# Nanobody changes against a bacterial DUF2489 protein

The nanobody covered a largely helical surface of a bacterial DUF2489 domain-containing protein, where aromatic and aliphatic side chains lay beside small hydroxyl groups and a glutamate. Every structure and every effect on binding described here came from a prediction model, and none was measured.

Target sequence: MQWEWLWGLGGLGIGGFIGFWLGRWRPRREEWNQAVQPLLSALVEAESDVARGERLALDPSLLDAFRQVASRREFYRFTSGVEYVNLQLAAAHAAHHDREERQLLLDQARVSLANLQDSLRRR

Starting nanobody: QLQLVESGGGLVQAGGSMRLSCAASRNVIDYAMGWHRQAPGKQRELVAKIFRDLTLYADSVKGRFTISRDNTKNTVYLQMNSLKVEDTAVYYCAAYDAYPLKYYWGQGTQVTVSS

The predicted pose of the binder on its target:
């Protein structure tokens, strides 16, 4: 029996096993990255809006994609975080007569936005 | 499945005070909670909102109304002082998910301010 014939059989078996294992992990990691990359980009683009005190608005389709890869708990934590940023921005608007309070609230919103971004990067 | 029950409404004279309560059927510590009102012939409007350490009020009620919560009782309050005839409305307690933006509503409690 030729060693090339055995190498062909061994290659199919080993290649199939490695491909099966990598396929199970790569689609899941790729699914997360594909789902969160546009959402993360939207959060980064929103940094200037938040710094000006403007509402953080996310395309529902980006959130729907994230929901398909996130646990229920991860999704709730993220969407609650978005609402918290928007409440900080609303409070900053209400404090328009107190420049120091307004700026403090905007700075806190920027920190909260950065924490949202970091939560997406950890996968 | 979250149920909200308002209480404390009724008739009060202008300049008076009233406290509304909203009891939740389960823990709402992680929910934003709020009060809305609807006067006859008008659209429902936000009165006050509370989430974590933050509160927000409509301009028409600032300085007169105070929202608070007691997390041990799963209850949200609206203290209404210096009431005006214009405050006459049905007051609704609300809790909501941030996404999709969805409110859970109570059935409302009538507040009537007489001159």
């Amino acid at each position: 029996m030729q060693w090339e014939w055995l190498w062909g059989l061994g290659g199919l078996g080993i290649g199939g096993f490695i491909g099966f294992w990598l396929g199970r992990w790569r689609p899941r990691r790729e699914e997360w990255n594909q789902a969160v990359q546009p959402l993360l980009s939207a959060l980064v683009e929103a940094e200037s809006d938040v710094a000006r005190g403007e509402r953080l608005a996310l395309d529902p389709s980006l959130l729907d994609a994230f929901r398909q890869v996130a646990s229920r708990r991860e999704f709730y934590r993220f969407t609650s975080g978005v609402e918290y940023v928007n409440l900080q921005l609303a409070a900053a608007h209400a404090a328009h007569h107190d420049r120091e309070e307004r700026q403090l609230l905007l700075d806190q919103a920027r920190v909260s936005l950065a924490n949202l971004q970091d939560s997406l990067r950890r996968r | 499945q979250l149920q909200l029950v308002e209480s404390g409404g009724g008739l009060v004279q202008a300049g008076g005070s009233m406290r509304l309560s909203c009891a939740a059927s389960r823990n709402v510590i992680d929910y934003a909670m709020g009060w809305h009102r609807q006067a006859p012939g008008k659209q429902r409007e936000l009165v006050a909102k509370i989430f974590r350490d933050l509160t927000l009020y409509a301009d028409s009620v600032k300085g007169r109304f105070t929202i608070s919560r007691d997390n041990t009782k799963n209850t949200v309050y609206l203290q209404m002082n210096s009431l005006k005839v214009e405050d006459t409305a049905v007051y609704y307690c609300a809790a909501y998910d941030a996404y999709p933006l969805k409110y859970y509503w109570g059935q409302g409690t009538q507040v009537t301010v007489s001159s």

Numbering runs sequentially along each chain and follows no antibody scheme. In the starting design, CDR2 lay over target Y84 and L87, with binder K49 forming a salt bridge to target E83, while CDR3 reached target F75 and T79. All changes were made in the binder, each time on the incumbent, the best design so far, which was initially the start.

## L54->G / A98->P

L54 in CDR2 rested against target Y84, L87 and Q88, and A98 in CDR3 met target T79. With glycine and proline in their places, the modelled interface deteriorated. The binder could not be placed reliably, perhaps because glycine left a hydrophobic patch uncovered.

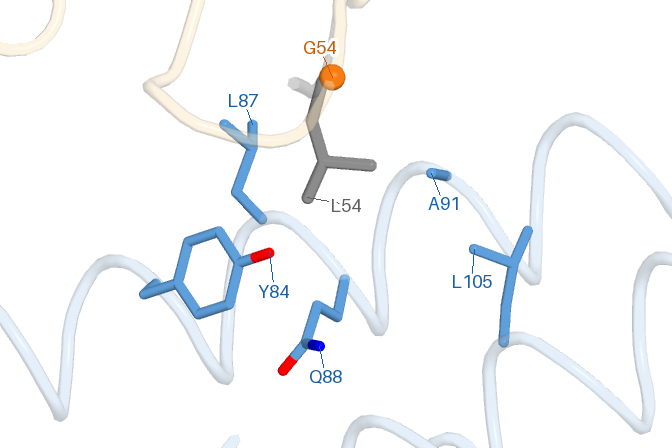
L54->G overlaid on the incumbent's pose, with the old side chain gray, the new residue orange and target residues, including Y84, L87 and Q88, blue. Only one of the repeated predictions is pictured each time, with dashes for its possible hydrogen bonds; some don't hold up in repeat predictions, and the text doesn't count them.

## F51->I / R52->Y

In CDR2, F51 contacted target E83, Y84 and L87, while R52 leaned on the same tyrosine. This pair of changes was predicted to diminish binding. No dependable pose emerged to show whether the branched isoleucine or the new ring was at fault.

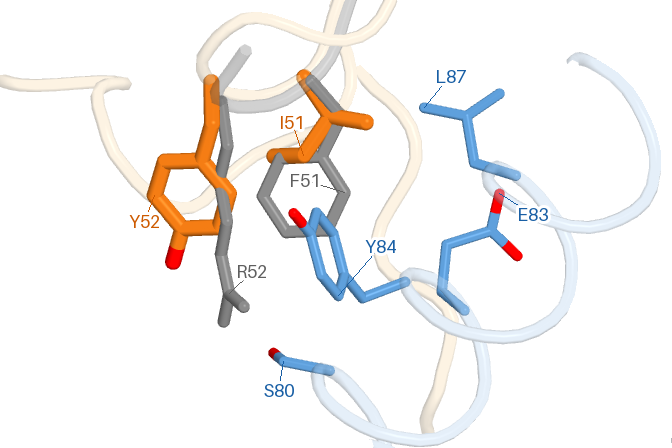
F51->I / R52->Y on the incumbent's pose, beside target S80, E83, Y84 and L87.

## R52->N / L54->N

Asparagine replaced two CDR2 residues that both touched target Y84. The predicted effect was negative, and the binding geometry was uncertain. Short polar amides may have covered the aromatic ring less well than leucine and the long stem of arginine.

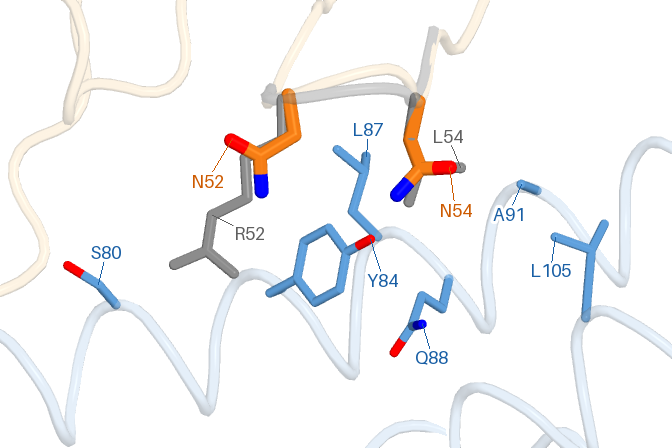
R52->N / L54->N superposed on the incumbent, near target Y84, L87 and Q88.

## D30->G / Y96->E

D30 in CDR1 only grazed target S80, whereas Y96 in CDR3 lay against target E83. The design was predicted to bind more weakly. Its contacts could not be read, although repulsion between the new glutamate and target E83 was a plausible cause.

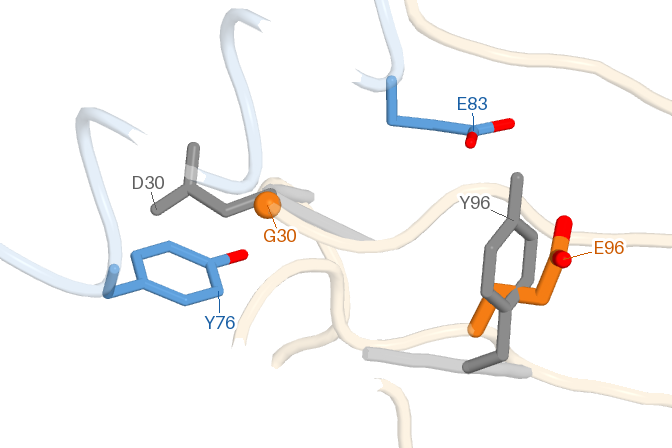
D30->G / Y96->E on the incumbent's pose, with target Y76 and E83.

## D30->E / L56->H

Here the marginal contact of D30 with target S80 was varied together with L56, which covered target L87 and A90 from CDR2. The modelled interface deteriorated, leaving no trustworthy pose. Histidine may have been too polar for that aliphatic patch.

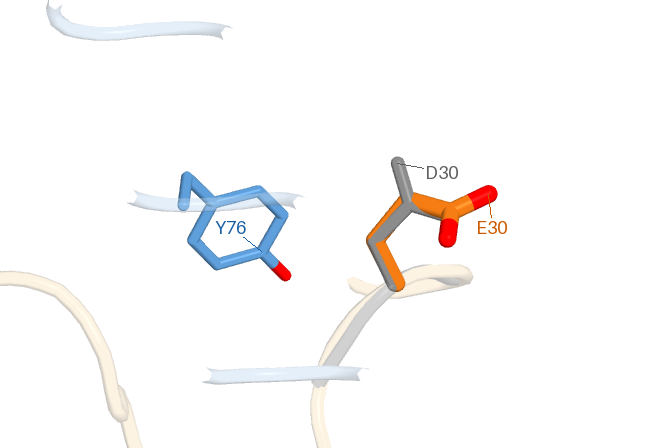
D30->E overlaid on the incumbent, next to target Y76.

## F51->Y / D97->N

F51 sat among target E83, Y84 and L87, and D97 in CDR3 brushed target Y76. Though conservative, the changes were predicted to diminish binding. Without a reliable complex, the added hydroxyl and the lost charge remained equally possible causes.

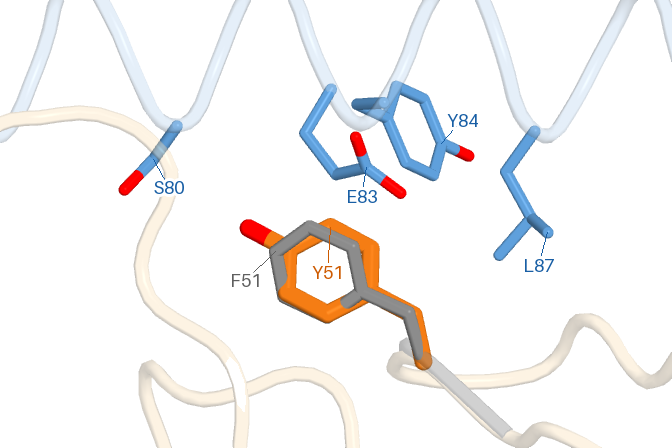
F51->Y on the incumbent's pose, among target S80, E83, Y84 and L87.

## L54->Q / A98->Q

Glutamine took the place of L54, against target Y84, L87 and Q88, and of A98, against target T79. The predicted effect was negative, with the binder's placement unresolved. Polarity at position 54 or bulk at 98 could have accounted for it.

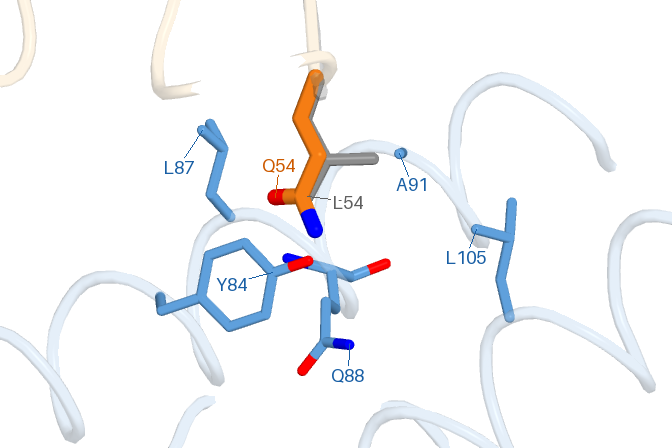
L54->Q superposed on the incumbent, facing target Y84, L87 and Q88.

## K49->N / Y96->E

K49 paired with target E83 and touched target L87, and Y96 also bordered that glutamate. This design was predicted to bind more weakly and had no well-defined pose. Removing a positive charge while adding a negative one probably suited the acidic site poorly.

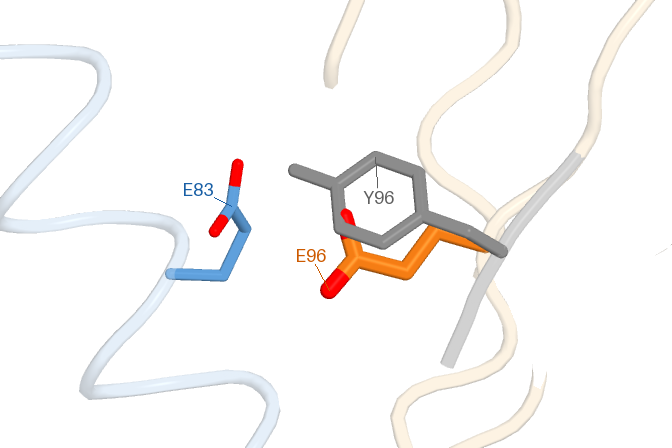
Y96->E on the incumbent's pose, beside target E83.

## D30->G / A98->S

D30 made glancing contact with target S80, and the methyl group of A98 met target T79. The modelled interface deteriorated, so the start remained the incumbent. There were no credible contacts to explain the loss.

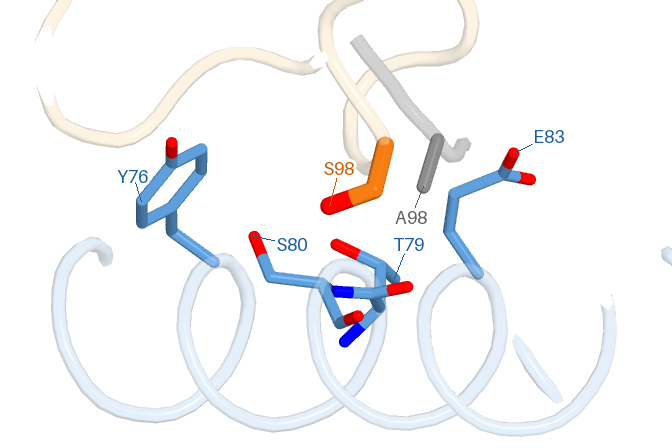
A98->S overlaid on the incumbent, near target Y76, T79, S80 and E83.

## F51->M / A98->P

The F51 ring lay against target E83, Y84 and L87, and A98 against target T79. This design was predicted to bind far more tightly and became the incumbent, carrying both changes forward.

M51 contacted target S80, E83 and Y84, giving up L87, while P98 touched target S80 as well as T79. Flexible methionine may have followed the helix surface better than a rigid ring, and proline may have steadied CDR3. Neither was tested alone, and the same proline had been part of a losing design with L54->G.

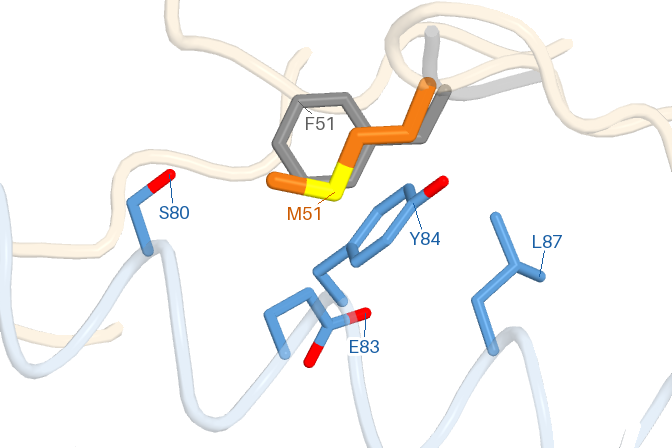
F51->M with target S80, E83, Y84 and L87.

## Y99->R / L101->V

In the new incumbent's CDR3, Y99 nestled against target R67, F75 and Y76, while L101 had no persistent partner. The predicted effect was strongly negative, and the binder no longer settled convincingly. Arginine would have sacrificed aromatic packing and brought a positive charge near target R67, though the valine may also have mattered.

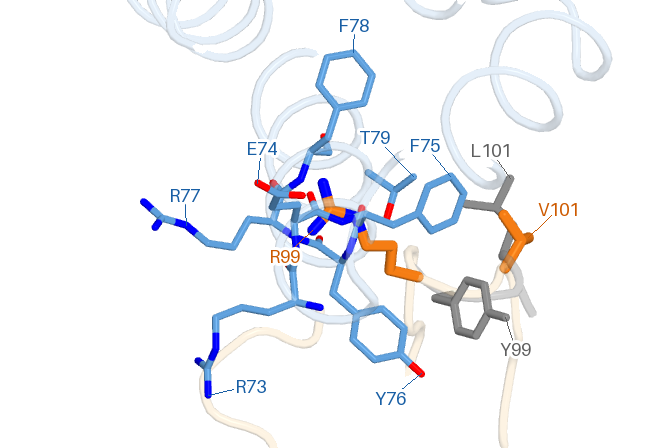
Y99->R / L101->V on the incumbent's pose, along target R73 to T79.

## P98->A / P100->E

P98 touched target T79 and S80, whereas P100, also in CDR3, made no lasting contact. Restoring alanine and introducing glutamate was predicted to boost binding greatly, and this design became the incumbent.

A98 met target Y76, T79 and S80 and formed a backbone hydrogen bond to T79. Binder Y96 gained contact with target E83, and binder Y99 gained a backbone hydrogen bond to target R67 and contact with R72. E100 itself found no steady partner. Removing both prolines, which restrict the backbone and lack an amide hydrogen, may have let the loop seat more closely, but their contributions could not be separated.

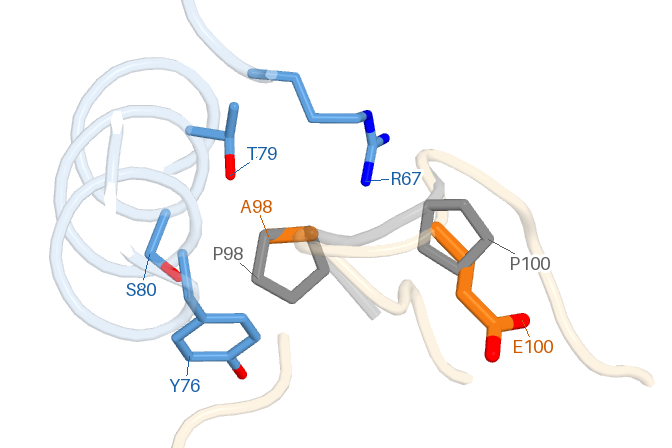
P98->A / P100->E with target R67, Y76, T79 and S80.

## L56->V / D97->R

L56 covered target L87 and A90, and D97 lightly touched target Y76. The modelled interface deteriorated sharply.

In a shifted pose, the shorter V56 lost steady contact, and R97 lay on target Y76 but close to the like charge of target R72. Binder K49 lost both target E83 and L87. Binder D30 traded its backbone hydrogen bond with target Y76 for one with S80 and gained a salt bridge to target R77, apparently too little compensation.

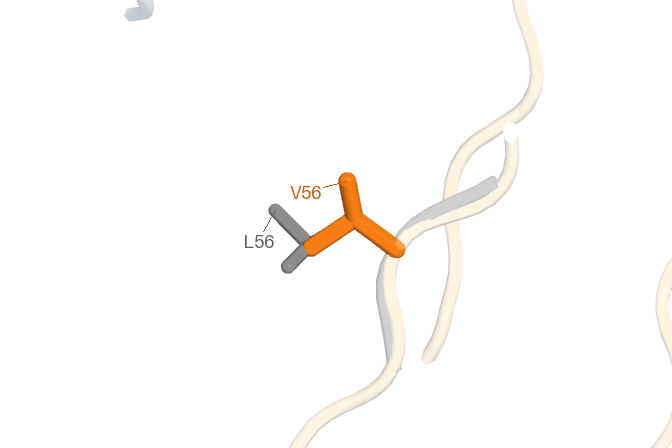
L56->V with the incumbent laid onto the new pose and no target residue near enough to draw.

## D53->R / Y99->L

D53 in CDR2 hydrogen-bonded to target Y84, while Y99 engaged target R67, R72 and F75. The design was predicted to bind far more weakly.

The binder adopted a different pose, with R53 against target A94 and A95 and salt-bridged to target D98 and E101, and L99 just skimming target N115. Disturbing anchors in both loops probably cost the original arrangement, which the new ion pairs did not make up for.

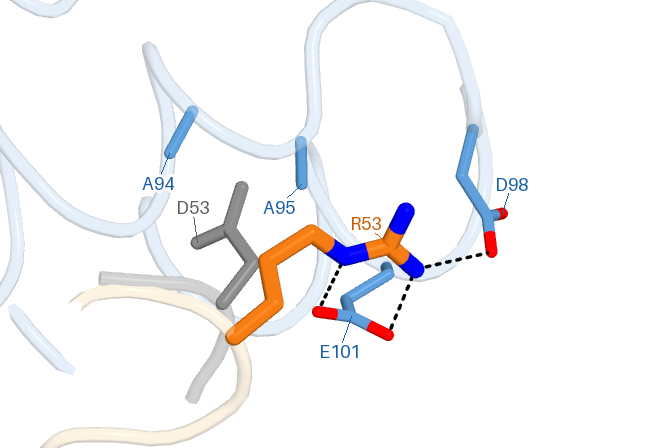
D53->R with the incumbent laid onto the new pose, near target A94, A95, D98 and E101.

## M51->Y / L54->G

M51 lay along target S80, E83 and Y84, and L54 spanned target Y84, L87 and Q88. These changes were predicted to diminish binding severely, and no pose could be trusted. Each new residue had appeared in an earlier loss, consistent with a poorly fitting ring at 51, missing hydrophobic cover at 54, or both.

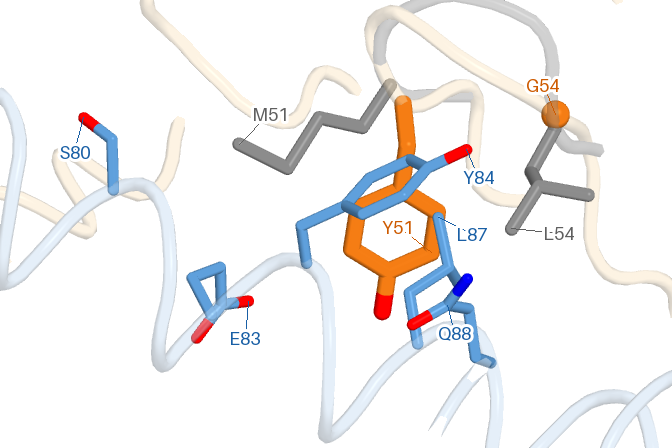
M51->Y / L54->G on the incumbent's pose, with target S80, E83, Y84, L87 and Q88.

## M51->H / R52->M

Both M51 and R52 touched target Y84, with M51 also reaching target S80 and E83. The predicted effect was large and negative.

H51 hydrogen-bonded to the backbone and side chain of target S80 and still met E83 and Y84, while M52 kept the tyrosine contact. However, the salt bridge from binder K49 to target E83 disappeared, a loss that may have outweighed the added hydrogen bonds.

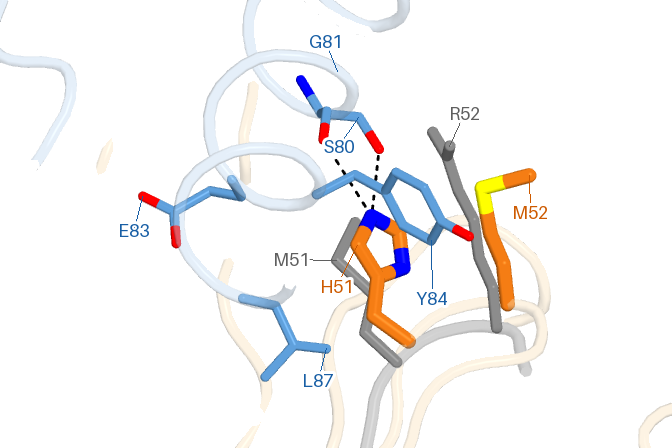
M51->H / R52->M with target S80, G81, E83, Y84 and L87.

## F51->M / P100->E and what the target favored

The best design of the series came from P98->A / P100->E. It differed from the start only by F51->M / P100->E and was predicted to bind far more tightly, through a confidently modelled interface.

Final nanobody: QLQLVESGGGLVQAGGSMRLSCAASRNVIDYAMGWHRQAPGKQRELVAKIMRDLTLYADSVKGRFTISRDNTKNTVYLQMNSLKVEDTAVYYCAAYDAYELKYYWGQGTQVTVSS

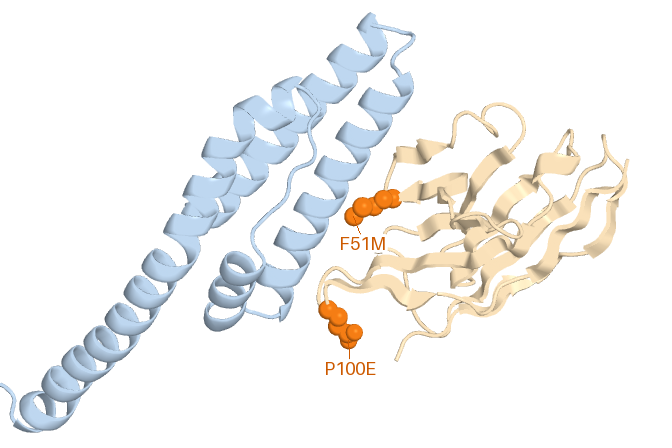
The final complex, with the target pale blue, the binder pale orange and the side chains from F51->M / P100->E as orange spheres.

In CDR2, the predictions favored a positive K49 opposite target E83, a flexible nonpolar M51 beside it, and leucines at 54 and 56 around target L87. Binder R52 and D53 held target Y84 by packing and hydrogen bonding, respectively.

In CDR3, they favored Y96 against target E83, a small A98 with its backbone bonded to target T79, and an aromatic Y99 by target R67, R72 and F75. The preferred loop lacked proline at 98 and 100 and brought L101 onto target T79. At the edges, binder D30 hydrogen-bonded to target Y76, and framework K62 to the backbone of target A94.

Because changes came in pairs, single-position preferences remained inferences. Overall, the predictions argued against placing like charges near target E83, R67 or R72, making the CDR2 leucines smaller or more polar, and gaining polar contacts at the expense of the K49 salt bridge.